Client: A proline stands out in the site on my target, set between two leucines in a strand. The protein is a putative pre-16S rRNA nuclease from bacteria, and my design is an 84-residue minibinder.

The target sequence is: MKYLGIDYGTKRIGLAIGDDMTKLALPLTTLTSQSEKDALAAITRIIMEEHIGKAVVGKPTTKEGKFRSITKHAETFCKKLYLHAGIQVVFFDERLTSKAADALIRERSQQGAGRDELAAMVILQNYLDWQLNTGV

The starting design is: SLPPTPDQRAIRAAIRALPARALIVANALKAYLVISRRIQRGESTENDERTLRRAQRLVEKHDPAVGRRMSGIFDRALRLMAAQ

Predicted complex (target, then binder):
Amino acid sequence: MKYLGIDYGTKRIGLAIGDDMTKLALPLTTLTSQSEKDALAAITRIIMEEHIGKAVVGKPTTKEGKFRSITKHAETFCKKLYLHAGIQVVFFDERLTSKAADALIRERSQQGAGRDELAAMVILQNYLDWQLNTGV
Amino acid sequence: SLPPTPDQRAIRAAIRALPARALIVANALKAYLVISRRIQRGESTENDERTLRRAQRLVEKHDPAVGRRMSGIFDRALRLMAAQ
């Protein structure tokens, strides 16, 4: 199965790709969308072109209060993506993973091209590692 | 104290980026290792080819020195896949 990792944000959305054969996540691209509708369409096209079977959306973590509204936005995005693309969408809590991976996610606030896709890669890699651990 | 200069800010950004770049290159090279074993077993797929090409581009982008050293290695794997 192929997987799409998603670092959701209202202005920028980071994307990563992975599969069951390698169990490795790689950065794919960053979407700077003008609207949620355009972002859903672009992600749906990528899902179809790459034959993605499951999307993994990172549940925003940390800073109590500040992240409640973005968490709700990300949750709503997951529901809309499922309706739009017709594939399973997992809303993944990154706190279920290793603290070393969390450090890289916290550093994603650095500005520059490719930063959000790096965060998406970490999200997806944590999910793939978590699947292996819970399979025991 | 004085605010950081643009060059100091650039250096700080480069320091913060090193662990992420290393992770990307490591994952790309690990993907090569898994896919190369699949090529040996005659089990490689079109997805493996796309993944390997993506891995090669990522190594070249994030560590050009390693990218130059590994270029022939990636190219040979892609040619072996094409021959299957």

How do they meet?

Consultant: All the structures and binding outcomes we discuss come from computation, and none is a measurement. Your proline is the target's Pro27, beside Leu26. The binder's second helix runs from the target's helical residues Leu118, Met121 and Gln125 to the loop residues Met21, Thr22, Leu24 and Ala25. Its third helix lies against the target's Lys2, Ile17, Leu26, Pro27 and Glu50. We compare each mutant with the baseline, meaning the best design so far.

Client: What happens if the binder takes Leu23 to Tyr, Asn27 to Leu and Val34 to Asn?

Consultant: That combination is predicted to be very harmful. In the baseline, Leu23 rests on the target's Met121, Val34 rests on its Thr22, and Asn27 hydrogen bonds to its Gln125 and Ala25 backbone. The mutant has no reliable bound arrangement. A leucine side chain cannot make those hydrogen bonds, but the other changes also alter size or polarity at contact points, so the blame cannot be assigned.

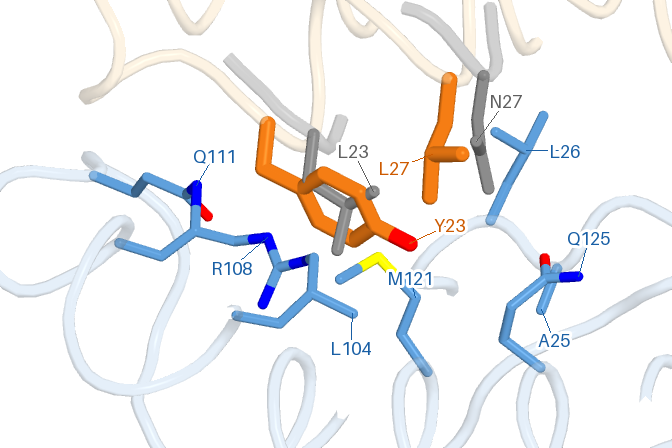
The binder's Asn27 to Leu and Leu23 to Tyr near the target's Ala25, Met121 and Gln125, with old side chains gray, new ones orange and target residues blue. The close-ups each come from a single predicted structure, whose polar contacts are dashed; a bond that most other predictions lack is treated as absent in the text.

Client: And Asn27 to Arg by itself?

Consultant: It is predicted to be harmful. Arginine lies against the target's Met121 and Gln125, but the hydrogen bonds to Ala25 and Gln125 disappear, and the binder's Ile24 loses touch with the target's Leu118. I infer that a short amide, able to both donate and accept hydrogen bonds, fits here better than a long charged chain.

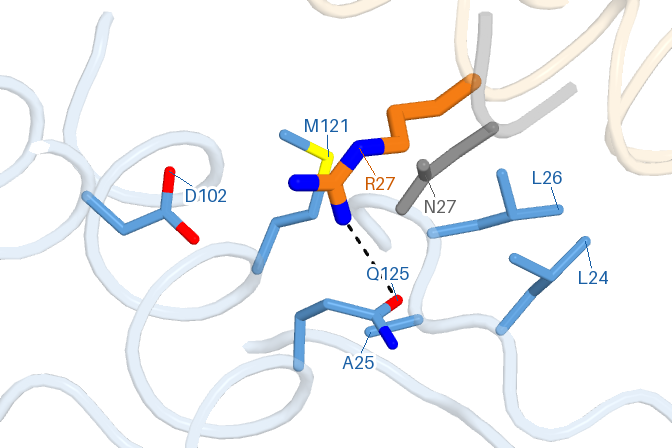
Asn27 to Arg on the binder, with the target's Ala25, Met121 and Gln125.

Client: On the third helix, what about Arg54 to Val?

Consultant: The prediction is that it is severely harmful. The binder's Arg54 packs against the target's Ile17 and Leu26 and forms a salt bridge with Glu50. With valine, no dependable pose emerges. Valine has neither the reach nor the charge, and its branching near the backbone is less favorable in a helix, any of which may contribute.

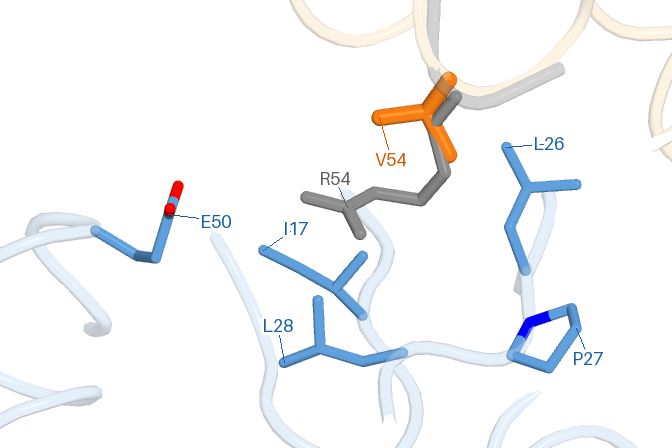
Arg54 to Val on the binder, near the target's Ile17, Leu26 and Glu50.

Client: Suppose we combine Arg38 to Tyr, Arg50 to Tyr and Arg54 to Ile.

Consultant: Together they are predicted to be very harmful. The binder's Arg38 normally touches the target's Met21, while Arg50 and Arg54 pair with its Glu50. Removing Arg50 could relieve repulsion from the target's nearby Lys2, but it leaves Glu50 without either partner, and the complex cannot be placed with confidence. Lost charge pairing is a plausible cause, though these changes are not separated.

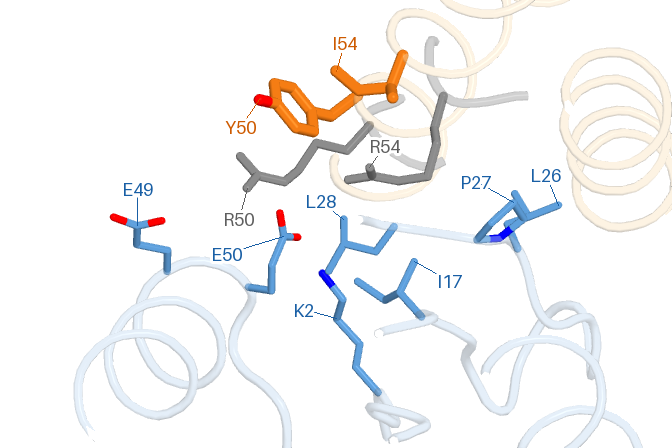
The binder's Arg54 to Ile and Arg50 to Tyr, overlaid on the baseline pose beside the target's Lys2, Ile17, Leu26 and Glu50.

Client: How does Ala55 to Val fare?

Consultant: It is predicted to be harmless, with no clear gain. The binder's Ala55 only grazes the target's Leu26, and valine does the same. The extra carbon seems to find nothing more to grip, so the starting design remains the baseline.

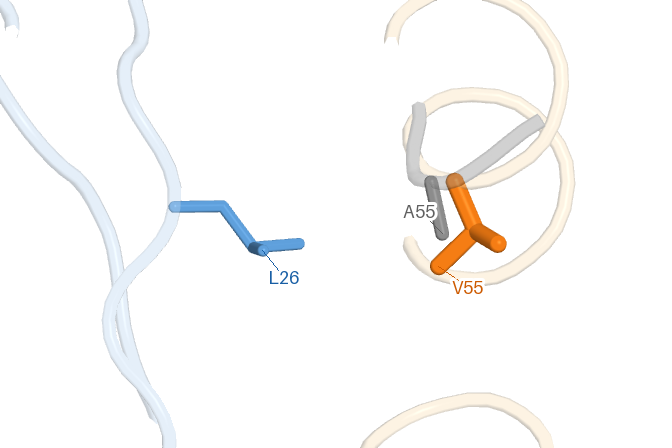
Ala55 to Val on the binder, next to the target's Leu26.

Client: What of Asn27 to His, Ala28 to Ile and Arg38 to Val?

Consultant: This mutant is predicted to be highly harmful. It replaces the amide that bonds to the target's Ala25 and Gln125, adds bulk where Ala28 brushes the target's Leu26, and shortens the side chain that reaches Met21. No convincing complex results. Histidine can hydrogen bond, but its ring may present the wrong geometry, and crowding at position 28 is another possibility.

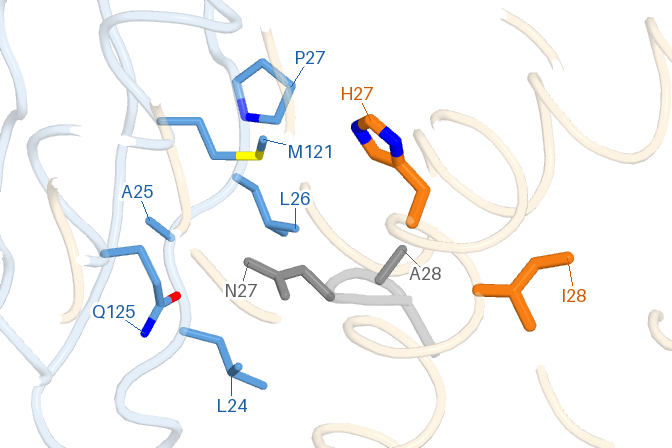
The binder's Asn27 to His and Ala28 to Ile, superposed on the baseline pose with the target's Ala25, Leu26 and Gln125.

Client: Take Ala13 to Asn, Arg38 to Ile and Asn47 to Trp.

Consultant: Those are predicted to be very harmful as a set. The binder's Ala13 has no lasting contact with the target, Arg38 meets the target's Met21, and Asn47 packs against and hydrogen bonds to its Lys2. The mutant's placement is uncertain. Tryptophan may be too large beside Lys2, but the other changes could matter as much.

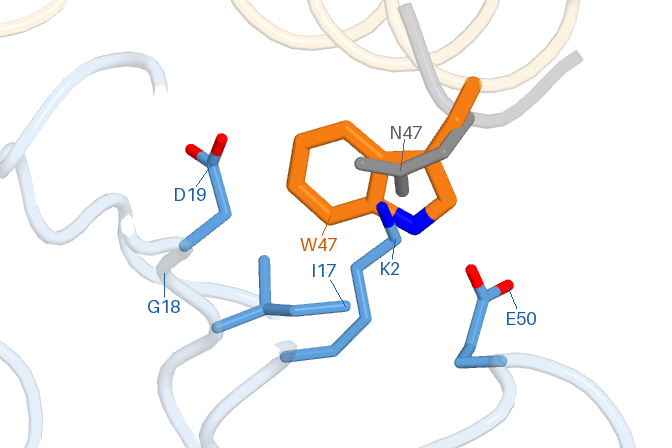
Asn47 to Trp on the binder, near the target's Lys2, Asp19 and Glu50.

Client: What does Ala31 to Lys do?

Consultant: Even alone, it is predicted to be severely harmful. The binder's Ala31 makes only a glancing contact with the target's Leu24, yet lysine leaves no trustworthy pose. Probably the helix passes too close to this greasy surface to fit a long, charged side chain. A residue with little contact can still matter by being small.

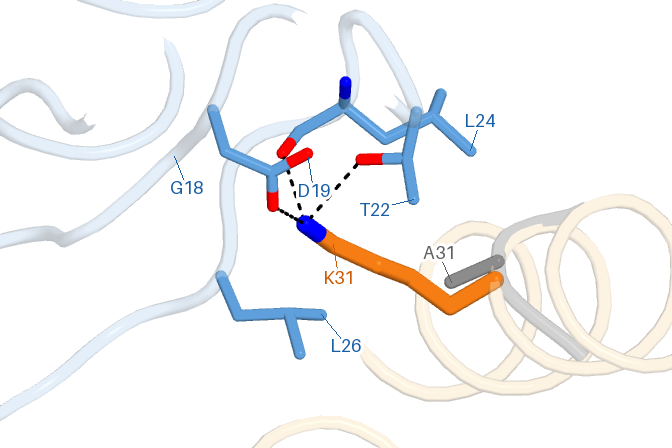
Ala31 to Lys on the binder, with the target's Thr22, Leu24 and Leu26.

Client: And Leu58 to Met?

Consultant: That is predicted to be harmful. The binder's Leu58 covers the target's Leu26 and Pro27, whereas methionine keeps only Pro27. Both side chains are hydrophobic, so the difference is likely one of shape, with the forked leucine spanning the patch better than a flexible, unbranched chain.

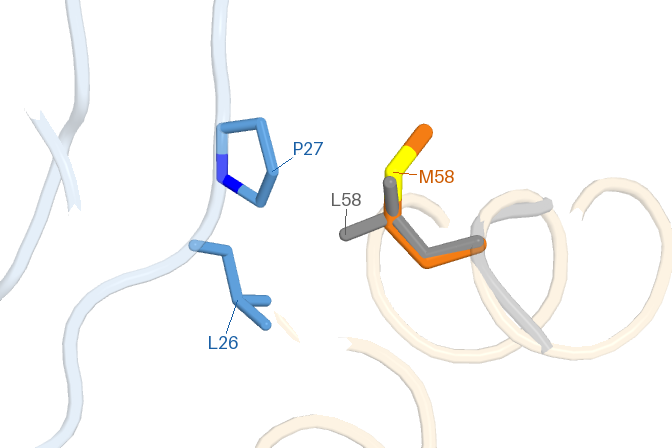
Leu58 to Met on the binder, against the target's Leu26 and Pro27.

Client: How about Arg16 to Val, Ala28 to Asp and Arg54 to Pro?

Consultant: The trio is predicted to be very harmful. The binder's Arg16 and Ala28 lightly touch the target's Gln110 and Leu26 respectively, while Arg54 engages Ile17, Leu26 and Glu50. The mutant finds no settled position. Proline tends to break a helix and aspartate puts charge beside a leucine, so there are several possible causes.

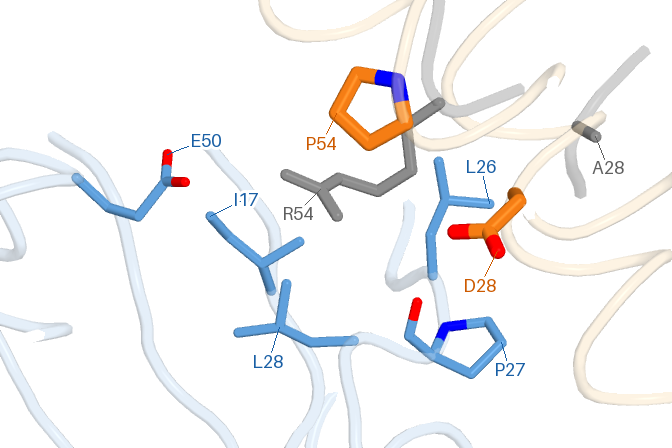
The binder's Arg54 to Pro and Ala28 to Asp, laid over the baseline pose near the target's Ile17, Leu26 and Glu50.

Client: What about Asn47 to Val, Arg54 to Asn and Lys61 to Phe?

Consultant: This set is predicted to be helpful, and all three changes enter the baseline. The contacts do not explain why. Val47 still packs against the target's Lys2 but gives up the hydrogen bond. Asn54 merely skims the target's Leu26 and Pro27, losing Ile17 and the Glu50 salt bridge. Position 61 has no consistent target contact as lysine or phenylalanine, and the binder's Leu23 slips off the target's Met121. No single change can take the credit from this mutant alone.

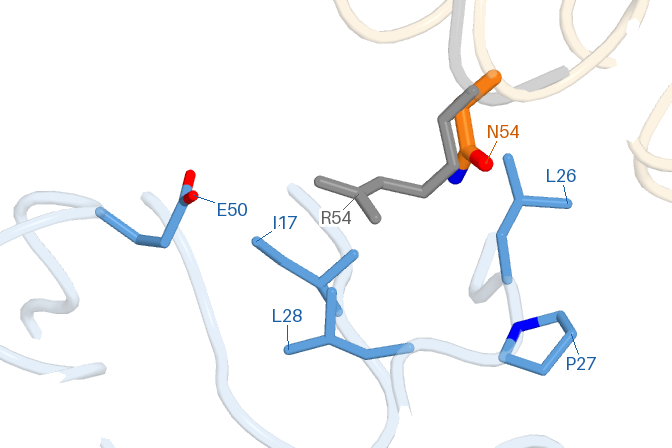
Arg54 to Asn on the binder, with the target's Ile17, Leu26, Pro27 and Glu50.

Client: From that baseline, what does Arg21 to Asp give?

Consultant: A change that is predicted to be harmful. The binder's Arg21, in a loop, has no steady partner on the target, while aspartate packs against the target's Arg108 and forms a salt bridge. That new contact does not account for the outcome. Perhaps the pairing is too exposed to repay a cost to the loop.

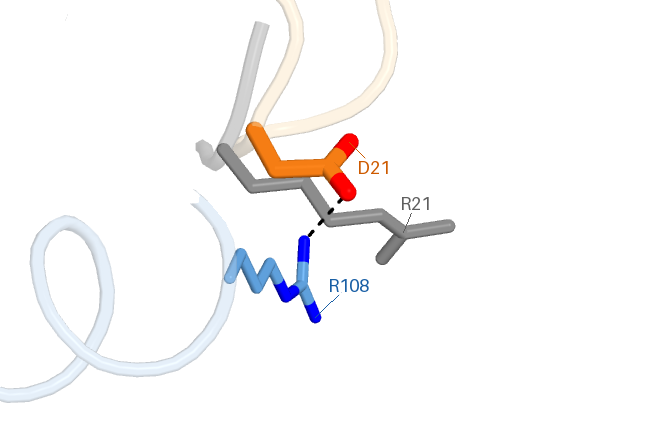
Arg21 to Asp on the binder, beside the target's Arg108.

Client: And Asn27 to Tyr, Lys30 to Glu and Arg38 to Ile?

Consultant: They are predicted to be strongly harmful. A large ring replaces the amide bonded to the target's Ala25 and Gln125, the charge beside its Leu24 is reversed, and the arginine on its Met21 is gone. No credible pose remains. This fits a preference for asparagine at position 27, without isolating it.

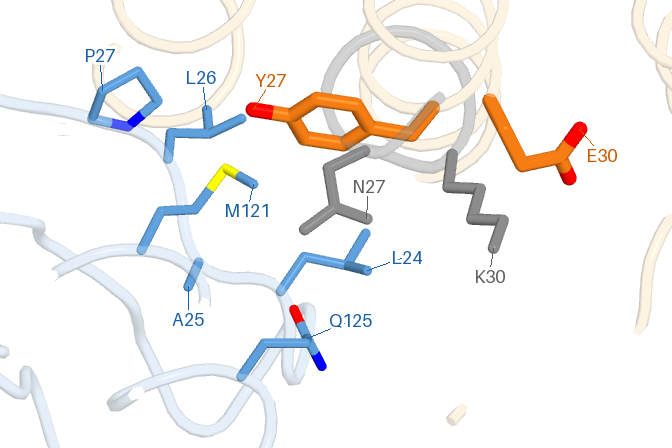
The binder's Asn27 to Tyr and Lys30 to Glu, placed on the baseline pose with the target's Leu24, Ala25 and Gln125.

Client: What if position 54 goes back, Asn54 to Arg?

Consultant: The reversal is predicted to be helpful, and it joins Val47 and Phe61 in the baseline. Where asparagine only skimmed Leu26 and Pro27, arginine again lies along the target's Ile17 and Leu26 and pairs with Glu50. Its hydrocarbon stem and charged tip apparently suit a greasy patch with an acid at its edge. The earlier gain thus seems to have come despite Asn54.

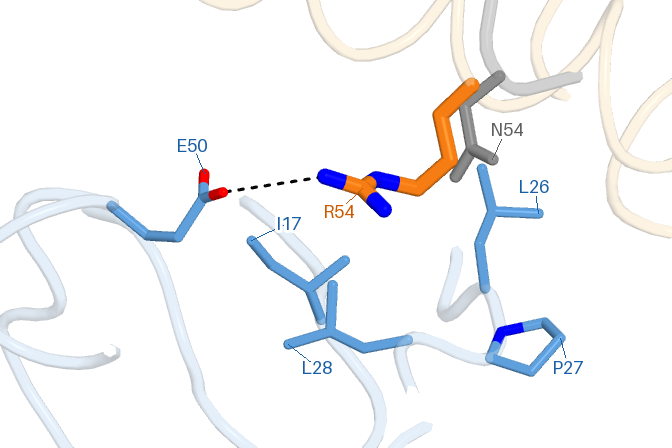
Asn54 to Arg on the binder, near the target's Ile17, Leu26 and Glu50.

Client: How does Lys30 to Met compare?

Consultant: It is predicted to be very harmful. Methionine packs against the target's Leu24 just as lysine does, but the binder shifts. Its Ala20 now meets the target's Leu118, and its Leu23, which sits there in the baseline, loses that contact. Lysine's positive charge may help set the pose, though no specific partner explains it.

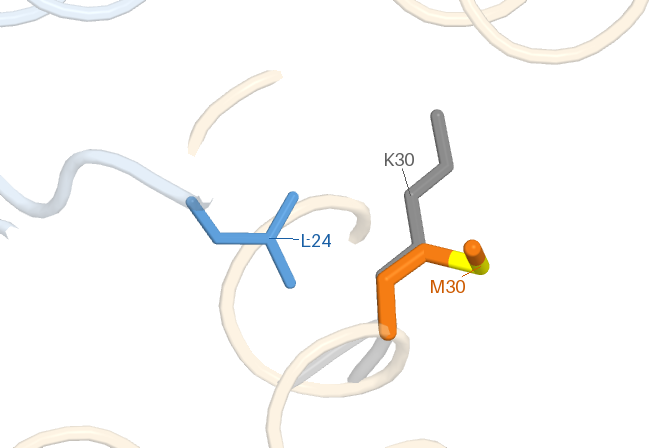
Lys30 to Met on the binder, beside the target's Leu24.

Client: And Val47 to Asn?

Consultant: That one is predicted to be harmless, leaving things about level, so Val47 stays. Valine packs against the target's Lys2 and Asp19, while asparagine hydrogen bonds to them and still packs against Lys2. Either chemistry seems acceptable. This mutant differs from the start only by Phe61, which points to that residue as the source of the gain, by a means the contacts do not reveal.

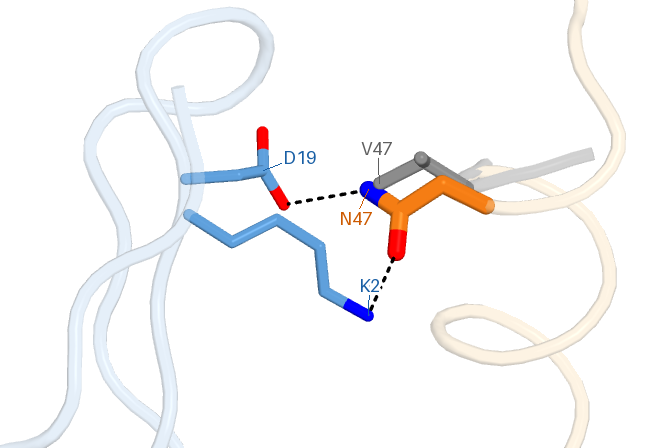
Val47 to Asn on the binder, with the target's Lys2 and Asp19.

Client: Which design is best overall?

Consultant: The one carrying Asn47 to Val and Lys61 to Phe, with Arg54 restored. It is predicted to be far better than the start, and its interface is modelled with confidence.

Its sequence is: SLPPTPDQRAIRAAIRALPARALIVANALKAYLVISRRIQRGESTEVDERTLRRAQRLVEFHDPAVGRRMSGIFDRALRLMAAQ

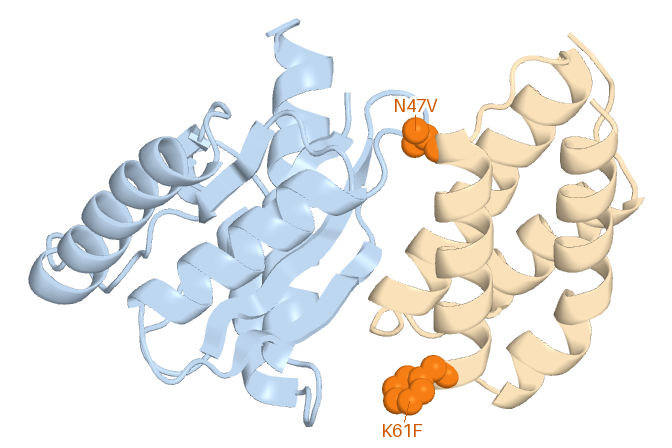
The final complex, with the target pale blue, the binder pale orange and side chains that differ from the start as orange spheres.

Client: So what does this target want from a binder?

Consultant: The predictions favor a short amide at binder position 27 for the target's Ala25 backbone and Gln125, arginine at 54 across Ile17 and Leu26 to Glu50, and leucine at 58 over Leu26 and Pro27. They also favor lysine at 30, a small residue at 31 and, apparently, phenylalanine at 61. Position 47 accepts valine or asparagine, and 55 alanine or valine.

The rest of the modelled interface is not probed by single changes. The binder's Leu23 and Ile24 supply hydrophobic packing around the target's Leu118, Val34 and Ile35 cover Thr22, Arg38 meets Met21, and Arg50 pairs with Glu50.

The predictions argue against bulky replacements at 27, lysine at 31, valine at 54, methionine at 30 or 58, and aspartate at 21, even though it adds a salt bridge.